# Reading a binder interface against the DUF4286 domain-containing protein from Bacteroidales

Target sequence: MFIFAIEIAEKKNKKTPQMIVFNTTFHVDAALHEEFVDYMLEVFIPIATRSGLLTSPRLSRVFGEEGEEGYSYAMEFTAADLATLEQWNNEESNRVVTPLLEKFREKVAGFSTVMQTISY

Starting binder sequence: MSEGEEYEIVLYVRKEDSDDGSSLLIIDIYARDEDNSLKIAQFQQYYTDIEKAYKKIARLMRRHAHFLSKEEIDEILEEIREKLEELESQ

Predicted complex (target, then binder):
Amino acid sequence: MFIFAIEIAEKKNKKTPQMIVFNTTFHVDAALHEEFVDYMLEVFIPIATRSGLLTSPRLSRVFGEEGEEGYSYAMEFTAADLATLEQWNNEESNRVVTPLLEKFREKVAGFSTVMQTISY
Amino acid sequence: MSEGEEYEIVLYVRKEDSDDGSSLLIIDIYARDEDNSLKIAQFQQYYTDIEKAYKKIARLMRRHAHFLSKEEIDEILEEIREKLEELESQ
């Protein structure tokens, strides 16, 4: 569960709204990378953001990964807080993540991390 | 190792089988102390070959788990390998 850490972080930064960034780095086999990008833009992002719990989608190609073996893409979203991200994970995530993994199978692997924005 | 700044790394490894003989591998990684448990990373991938799956996990973790020391990454990867072997033996 993602919720347990949010209370500690929120106490530390009360002056400025602290958003949660949910990033998944996908590694995708080279033969499928264009299809993957189309799927992310046309299907994944619209469904992932439909509820409004996740916003500010950003899909980025990660440089430094070898092109011949595949490509890496960072799929980033913003949530208002960890509780909101947990709600999305409980209510929405399977409807977007599972179909993506089923479509691309072992040709895609995902590594997800949770971050909190730092204001300056 | 008993100080409040020290975290224990806890791994949960599971799979969900598919009709076609492949499985979805899910690995959750938590940093845990006395009162808190933070999920710091998650891996998900379909696999048919556990050794290939492990190699992808190791690559992704070494490249993207910048919040962990090299020693912590090595320890986590060793534990992941052990749990994958347990999972495979089922």
């Amino acid at each position: 569960m993602f919720i347990f850490a949010i209370e500690i972080a929120e106490k530390k930064n009360k002056k400025t709204p602290q958003m949660i960034v949910f990033n998944t780095t996908f590694h995708v086999d080279a033969a499928l990378h264009e299809e993957f990008v189309d799927y992310m833009l046309e299907v994944f992002i619209p469904i992932a953001t439909r509820s409004g719990l996740l916003t500010s989608p950003r899909l980025s190609r990660v440089f430094g990964e070898e092109g011949e073996e595949g490509y890496s893409y960072a799929m980033e979203f913003t949530a208002a807080d960890l509780a909101t991200l947990e709600q999305w994970n409980n209510e929405e995530s399977n409807r977007v993540v599972t179909p993506l993994l089923e479509k691309f199978r072992e040709k895609v692997a995902g590594f997800s991390t949770v971050m909190q924005t730092i204001s300056y | 190792m008993s100080e409040g700044e020290e975290y224990e790394i806890v791994l949960y490894v599971r799979k969900e089988d598919s009709d076609d003989g492949s499985s979805l591998l899910i690995i959750d990684i938590y940093a845990r102390d006395e009162d808190n448990s933070l999920k710091i990373a998650q891996f998900q991938q379909y696999y048919t070959d556990i050794e290939k799956a492990y190699k992808k996990i190791a690559r992704l973790m070494r490249r993207h788990a910048h919040f962990l020391s090299k020693e912590e990454i090595d320890e986590i990867l060793e534990e992941i390998r052990e749990k994958l072997e347990e999972l495979e033996s089922q």

Every structure and every binding effect described here comes from computation; none has been measured.

## Strand 3 and helix 1

What happens when three residues on the binder's strand 3 change together, Asn36→Leu/Ala41→Lys/Tyr46→Ile?

The mutant is predicted to impair binding severely, so the starting design remains the parent. There, Asn36 packs on the target's Ile8, Ala41 on Phe111, and Tyr46 on Leu101, Glu102 and Arg105. The mutant settles into no reliable modelled pose, so its new contacts can't be read. Placing a charged lysine against aromatic Phe111 may contribute, but the three edits aren't separated.

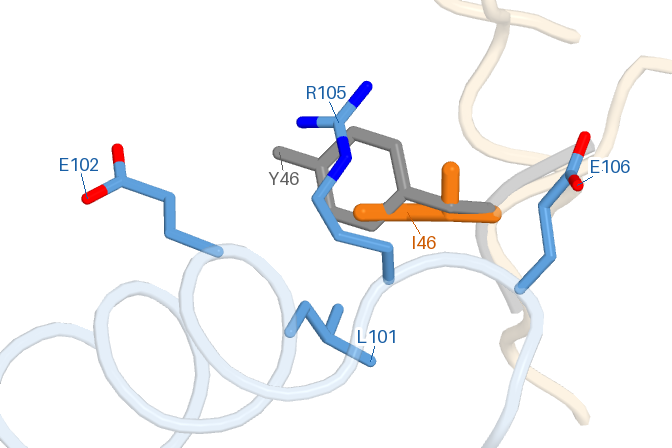
Close-up of Tyr46→Ile, with the old side chain gray, the new one orange, and the target's Leu101, Glu102, Arg105 and Glu106 blue. Dashes in these pictures mark polar contacts in a single prediction; the description keeps to bonds found in a majority of the models.

How does the parent respond to Leu38→Lys on strand 3 joined with Arg63→Leu on helix 1?

Predicted binding stays about the same, and the parent is kept. Leu38 packs on the target's Ala5, whereas Lys38 only grazes Leu82. Arg63 forms a salt bridge with the target's Glu65, and Leu63 finds no lasting partner. Leucine has no charge to offer Glu65, yet the prediction shows no clear cost for the pair.

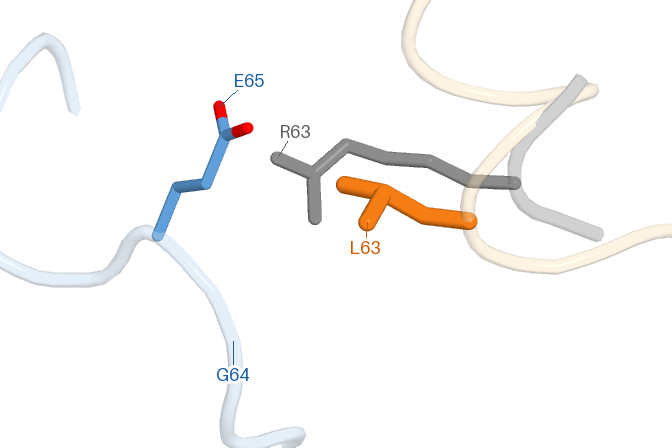
Close-up of Arg63→Leu near the target's Gly64 and Glu65.

## The loop after helix 1, and helix 2

Would a smaller, polar side chain do better or worse in the loop after helix 1, through Phe67→Asn?

This single edit is predicted to improve binding, and the mutant becomes the parent. Phe67 packs on the target's Phe111 and Thr113; Asn67 makes only slight contact with Thr113 and Val114. Nearby, the binder's His64 gives up its packing on Phe111 and gains a hydrogen bond to Glu65, while Phe43 now packs on Gly110. The contacts don't clearly explain the gain, though they suggest that a large aromatic isn't needed at position 67.

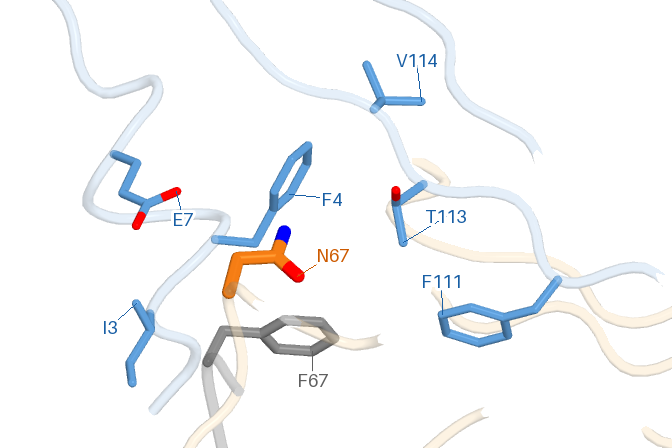
Close-up of Phe67→Asn with the target's Ile3, Phe4, Glu7, Phe111, Thr113 and Val114.

On helix 2, does the shape of an aliphatic side chain matter in Ile76→Leu?

The modelled interaction is essentially unchanged, and the parent stays. Neither Ile76 nor Leu76 holds a lasting contact with the target. Phe43 loses its packing on Gly110 and His64 its packing on Val62, without a clear effect on the prediction. The two side chains are similar in size and equally nonpolar, which probably explains the small effect.

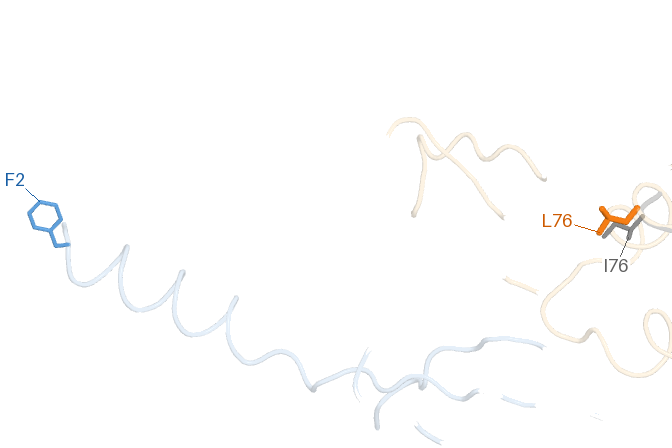
Close-up of Ile76→Leu with the target's Phe2.

## Strand 3 beside Leu101 and Glu106

What follows from Met1→Leu/Gln45→Lys/Tyr46→Ile, one edit at the binder's start and two on strand 3?

The mutant comes out behind in the prediction, leaving the parent in place. Position 1 has no lasting target contact either way. Lys45 keeps the packing on the target's Ala109 and adds a hydrogen bond to the backbone of Glu106. Ile46 still packs on Leu101 and Arg105 but loses Tyr46's contacts with Glu102, including a hydrogen bond. Isoleucine can't replace that polar contact, which may matter, though Lys56 also loses its hydrogen bond to Glu106's backbone.

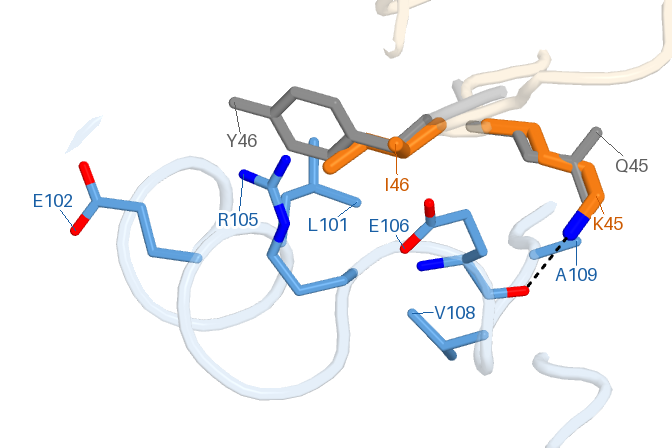
Close-up of Tyr46→Ile/Gln45→Lys with the target's Leu101, Glu102, Arg105, Glu106, Val108 and Ala109.

How does Tyr46→Ile fare in different company, as Lys39→Arg/Gln44→Val/Tyr46→Ile on strand 3?

This mutant is predicted to improve binding and becomes the parent. Lys39 only brushes the target's Asn89 and Val114, while Arg39 hydrogen-bonds to Asn89. Val44 keeps both the packing on Leu101 and the backbone-backbone hydrogen bond with Gly110. Ile46 packs on Leu101, Arg105 and Glu106, but again loses the hydrogen bond to Glu102. Nonpolar valine plausibly suits Leu101 better than glutamine does, but the gain belongs to the set.

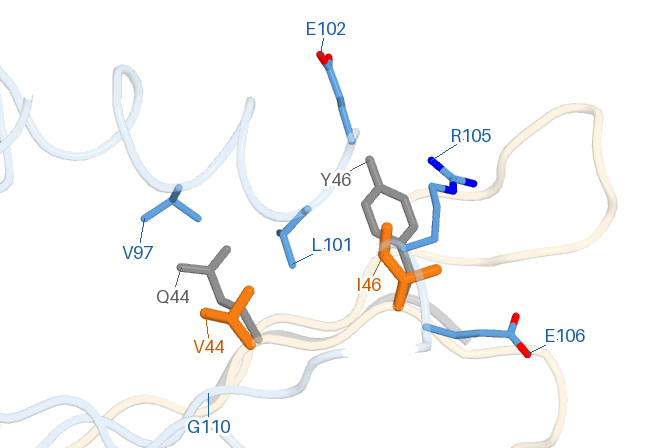
Close-up of Tyr46→Ile/Gln44→Val with the target's Val97, Leu101, Glu102, Arg105, Glu106 and Gly110.

What if Arg39→Glu/Gln45→Lys on strand 3 is combined with Arg63→Met on helix 1?

The combination is predicted to impair binding, and the parent is retained. Glu39 loses the hydrogen bond to the target's Asn89 and only skims Val114. Lys45 again reaches the backbone of Glu106 while packing on Ala109. Met63 still packs on Glu65 but gives up Arg63's salt bridge there and its hydrogen bond to Gly64's backbone. An uncharged methionine can't form that salt bridge, but the pose also shifts, so no one edit can be blamed.

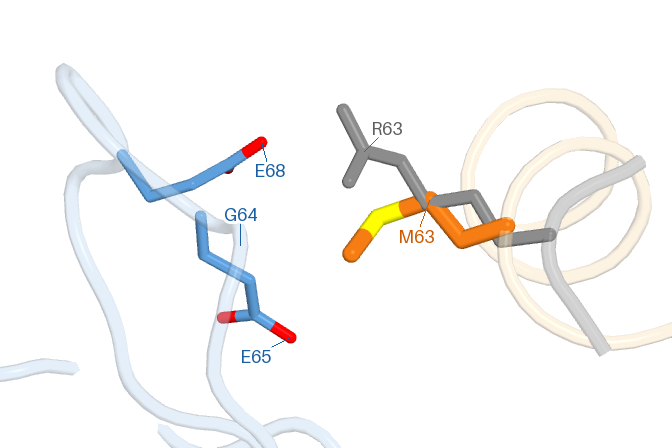
Close-up of Arg63→Met with the target's Gly64, Glu65 and Glu68.

## Helix 1 and its following loop

Can a nonpolar side chain serve on helix 1, in Glu34→Lys/Lys56→Met?

The pair is predicted to stabilize the complex, and both edits are carried forward. Position 34, in the loop before strand 3, has no lasting target contact in either version. Lys56 lies only lightly against the target's Glu106 and Ala109, whereas Met56 packs on His27 and Ala109. Methionine's nonpolar chain probably suits Ala109 better than a charged lysine. Still, the pair was tested together.

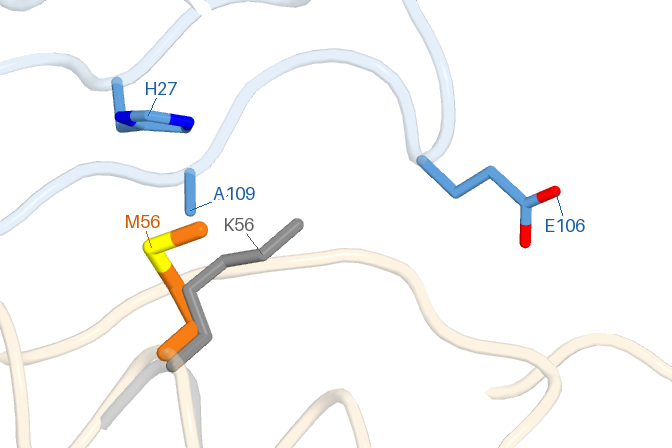
Close-up of Lys56→Met with the target's His27, Glu106 and Ala109.

How much can one methyl group matter in the loop after helix 1, in Ala65→Gly?

The edit is computed to be unfavorable, and the parent stands. Ala65 packs on the target's Phe111; Gly65 just touches it. Losing that small nonpolar side chain is a plausible reason. Other contacts move too: Val44 and Ile46 lose their packing on Leu101 and Arg59 its salt bridge with Glu65, while Arg39 regains a hydrogen bond to Asn89.

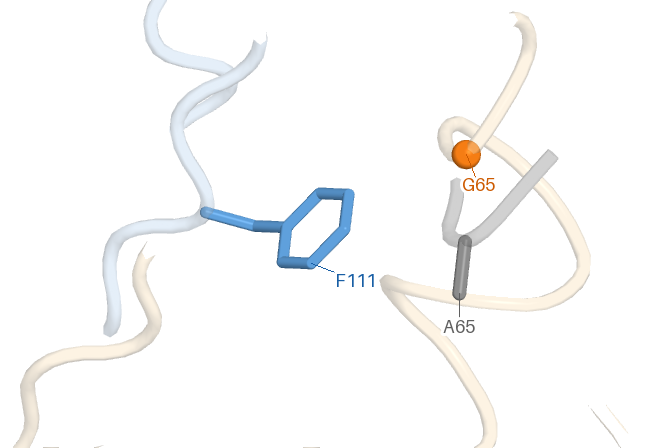
Close-up of Ala65→Gly with the target's Phe111.

## From the strand 1–2 loop to helix 2

What does the prediction make of Asp20→Gln/Leu38→His/Ala41→Arg, one loop edit and two on strand 3?

The modelled interaction becomes much weaker, and the parent is unchanged. In the parent, Asp20 forms a salt bridge with the target's Arg105, Leu38 packs on Leu82, and Ala41 packs on Phe111. No dependable pose emerges for the mutant, so its contacts can't be compared. Uncharged glutamine can't keep Asp20's salt bridge, one possible factor among three.

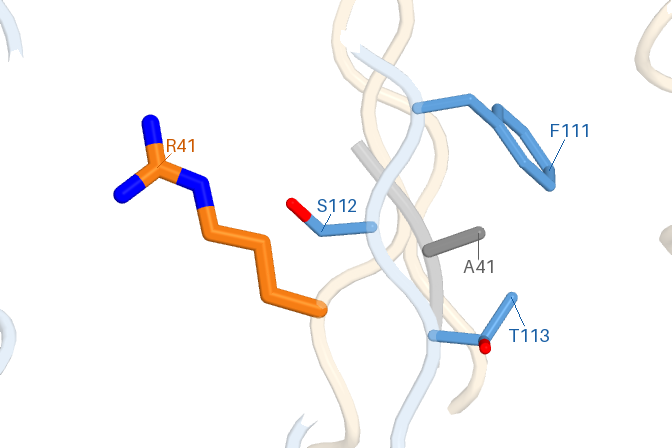
Close-up of Ala41→Arg, the mutant laid onto the parent's pose, with the target's Phe111, Ser112 and Thr113.

Does shortening an acidic side chain on helix 2, by Glu75→Asp, change anything?

Predicted binding barely differs, and the parent remains. Neither residue has a lasting target contact, and the negative charge is preserved, so a neutral result is unsurprising.

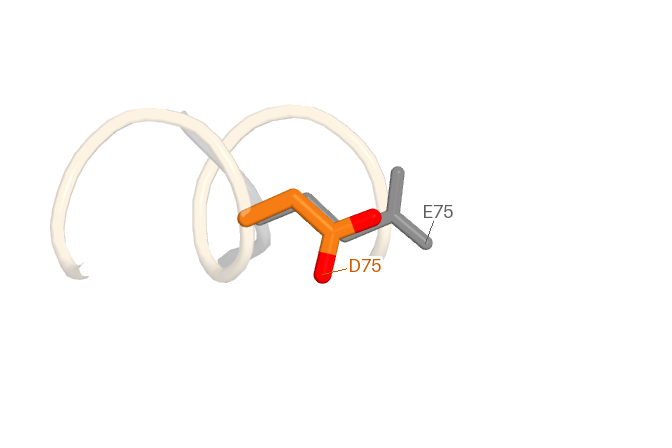
Close-up of Glu75→Asp, with no target residue close enough to be drawn.

## Strand 3 and the face of helix 1

How do three nonpolar replacements perform together: Ile40→Phe/Tyr47→Leu on strand 3 and Met61→Ile on helix 1?

They come out behind in the prediction, and the parent is kept. Ile40 lightly touches the target's Ser112, Thr113 and Val114; Phe40 packs on Phe2 and makes a backbone-backbone hydrogen bond with Val114. Leu47 loses Tyr47's faint contact with Glu106, while Ile61 still packs on Phe111. Arg59's salt bridge with Glu65 and Val44's packing on Leu101 also disappear. Those losses may outweigh the new contacts, but the edits can't be ranked.

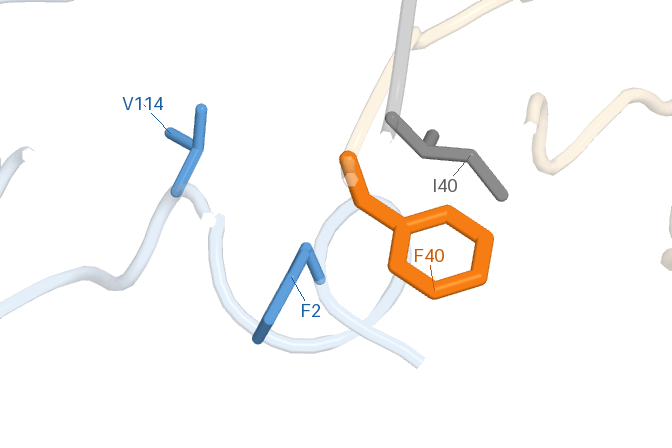
Close-up of Ile40→Phe with the target's Phe2 and Val114.

Where does Gln45→Lys lead when joined by Asp19→Pro in a loop and Ile57→Leu on helix 1?

The mutant comes out ahead in the prediction and becomes the parent. Lys45 packs on the target's Ala109 and hydrogen-bonds to the backbone of Glu106. Positions 19 and 57 have no lasting target contact before or after. Arg39 gains its hydrogen bond to Asn89 and Ile40 a backbone-backbone one with Val114, though Met56 loses its packing on Ala109. Lysine's polar end may help at Glu106, but the set isn't separated.

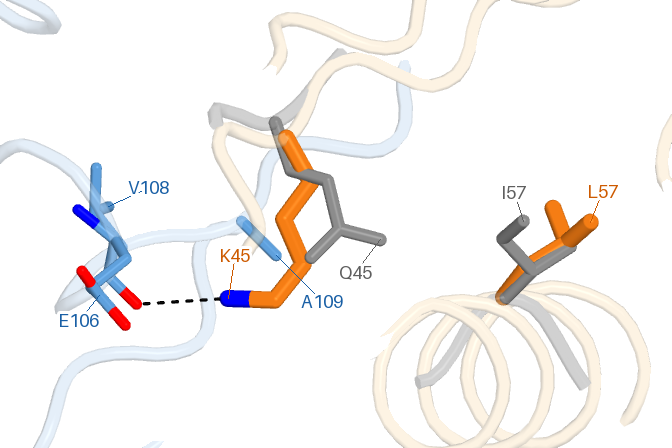
Close-up of Gln45→Lys/Ile57→Leu with the target's Glu106, Val108 and Ala109.

What do extra aromatic rings bring, with Arg39→Tyr/Phe43→Tyr on strand 3 and Arg63→Phe on helix 1?

The mutant is predicted to destabilize the complex strongly, so the parent holds. Tyr39 packs on the target's Ile6 and Val114 but loses Arg39's hydrogen bond to Asn89. Tyr43 still packs on Phe111. Phe63 still packs on Glu65 but loses Arg63's salt bridges with Glu65 and Glu68. The loss of positive charge beside two acids may hurt, yet the pose shifts as well and the edits remain entangled.

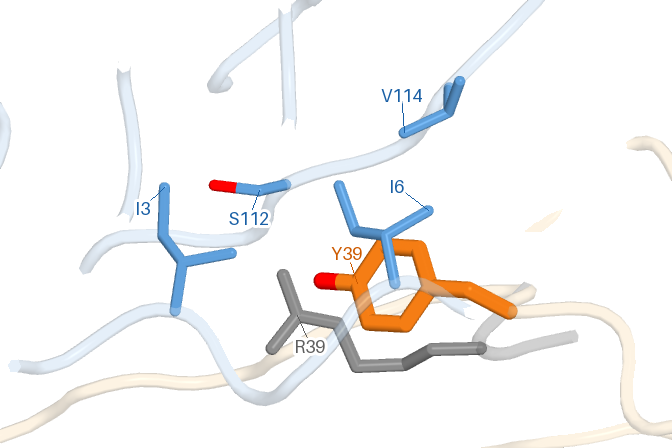
Close-up of Arg39→Tyr, the parent laid onto the mutant's pose, with the target's Ile3, Ile6, Ser112 and Val114.

## The acidic patch and Asn89

Is Arg63 essential when helix 1 receives Ile50→Pro/Arg63→Asn and strand 1 receives Lys15→Arg?

The prediction shows no clear change, and the parent stays. Positions 15 and 50 have no lasting target contact. Asn63 only grazes the target's Glu65, giving up Arg63's packing there and its salt bridges with Glu65 and Glu68. His64 gains a hydrogen bond to Glu65 and Ala31 packs on Phe2 in a shifted pose. These gains may offset the lost charge pairing.

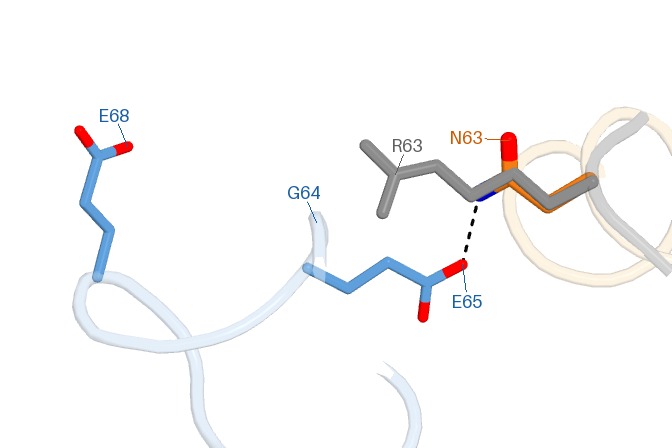
Close-up of Arg63→Asn with the target's Gly64, Glu65 and Glu68.

What does Arg39→His do on its own?

The edit is predicted to impair binding, and Arg39 remains in the parent. Arg39 hydrogen-bonds to the target's Asn89; His39 instead lies loosely by Val114. Histidine is shorter than arginine, so reduced reach is a reasonable inference.

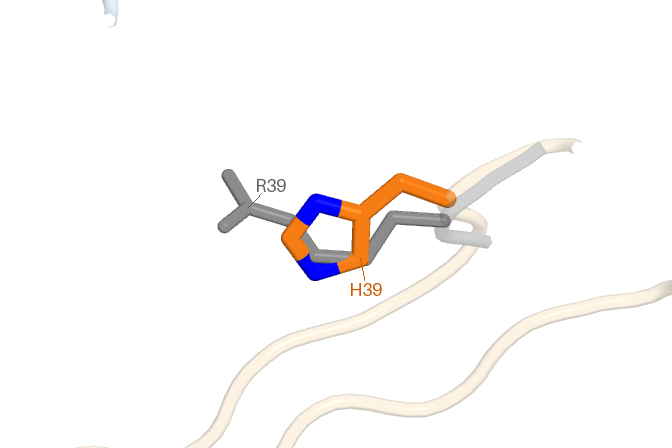
Close-up of Arg39→His, the parent laid onto the mutant's pose, with no target residue close enough to be drawn.

How does Ala65→Gly behave alongside Arg32→Glu on strand 2 and His66→Tyr in the loop after helix 1?

Predicted binding is about level with the parent, which is kept. Gly65 has only weak contact with the target's Phe111 and Thr113, and His64 loses its packing on Phe111. Tyr66, however, packs on Met115, where His66 has no lasting contact, and Asn67 packs on Thr113. Position 32 stays without one. The larger aromatic at 66 may compensate for the missing methyl, but the set can't prove it.

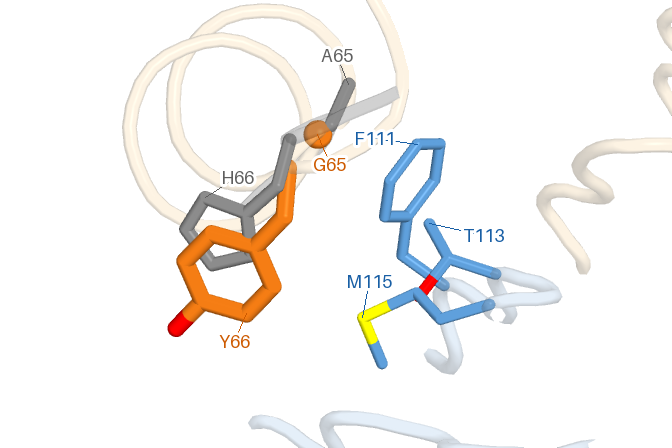
Close-up of Ala65→Gly/His66→Tyr with the target's Phe111, Thr113 and Met115.

What does Arg63→Asn do by itself?

The modelled interaction is about as strong as before, and the parent is retained. Asn63 barely meets the target's Glu65 and loses both of Arg63's salt bridges. Arg59 loses one with Glu68, and Arg39 its hydrogen bond to Asn89. In return, His64 hydrogen-bonds to Glu65 and Met56 packs on Ala109. These new contacts may balance the losses.

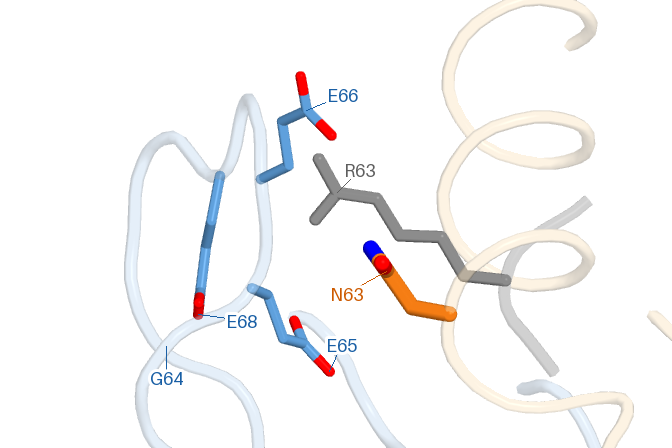
Close-up of Arg63→Asn with the target's Gly64, Glu65, Glu66 and Glu68.

Does trimming Leu38→Val on strand 3 matter beside Lys15→Arg/Arg63→Asn?

The mutant is computed to be neither clearly favorable nor unfavorable, and the parent stays. Val38 packs on the target's Ile3 and Leu82, where Leu38 packs on Leu82 alone. Position 15 has no lasting contact, while Asn63 again trades Arg63's salt bridges for a light touch on Glu65. Both versions of residue 38 are nonpolar, consistent with little change there.

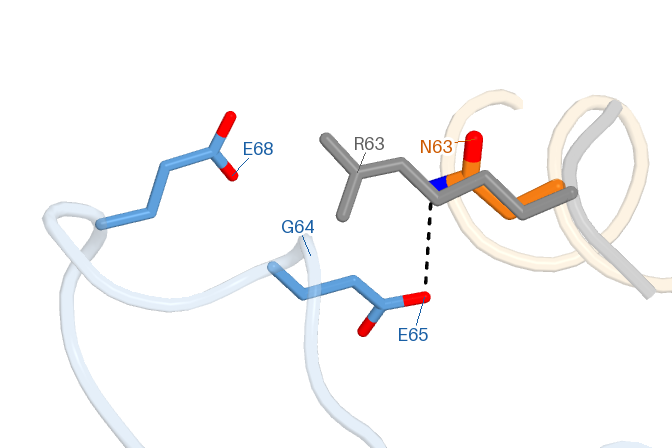
Close-up of Arg63→Asn with the target's Gly64, Glu65 and Glu68.

## What this target wants from a binder

The overall best design is the parent that first carries Asp19→Pro/Gln45→Lys/Ile57→Leu, together with the edits kept before it. It is predicted to bind far better than the starting design.

Best binder sequence: MSEGEEYEIVLYVRKEDSPDGSSLLIIDIYARDKDNSLRIAQFVKIYTDIEKAYKMLARLMRRHAHNLSKEEIDEILEEIREKLEELESQ

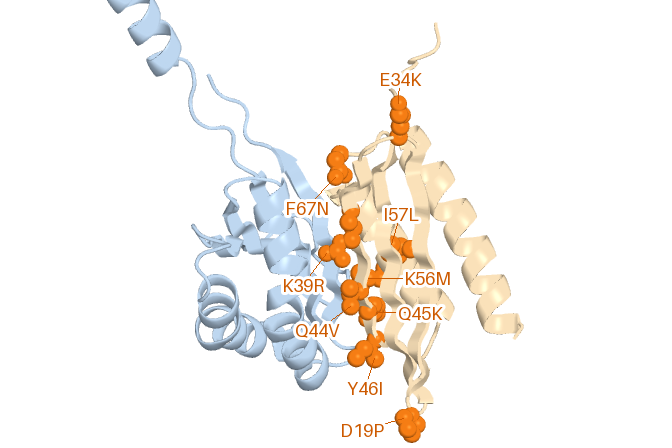
The whole final complex, with the target pale blue, the binder pale orange, and side chains that differ from the start shown as orange spheres.

The predictions favor a strand 3 that pairs with the target's edge at Gly110, Ser112 and Val114. Around it, small or nonpolar side chains suit Phe111: Ala41, Phe43, Leu60, Met61 and Ala65. Lysine or arginine at 41 appears only in mutants that fare much worse, so charge there is best avoided, though neither was tested alone. Glycine at 65 is unfavorable alone but neutral in one combination.

Beside Leu101, Val44 and Ile46 work in the best design, yet Ile46 also appears in poorer mutants, so its value depends on its surroundings. Lys45 can reach Glu106's backbone, with equally mixed company. Met56 offers a nonpolar contact near His27.

At 39, arginine is favored over histidine, and glutamate and tyrosine appear only in weaker combinations. Its hydrogen bond to Asn89 comes and goes, so it can't be the whole explanation. Asp20 and Arg59 supply charges that match Arg105 and the Glu65/Glu68 patch. Arg63 does too, but asparagine there is predicted to cost little. Finally, Asn67 is favored over phenylalanine: more contact doesn't always mean stronger predicted binding.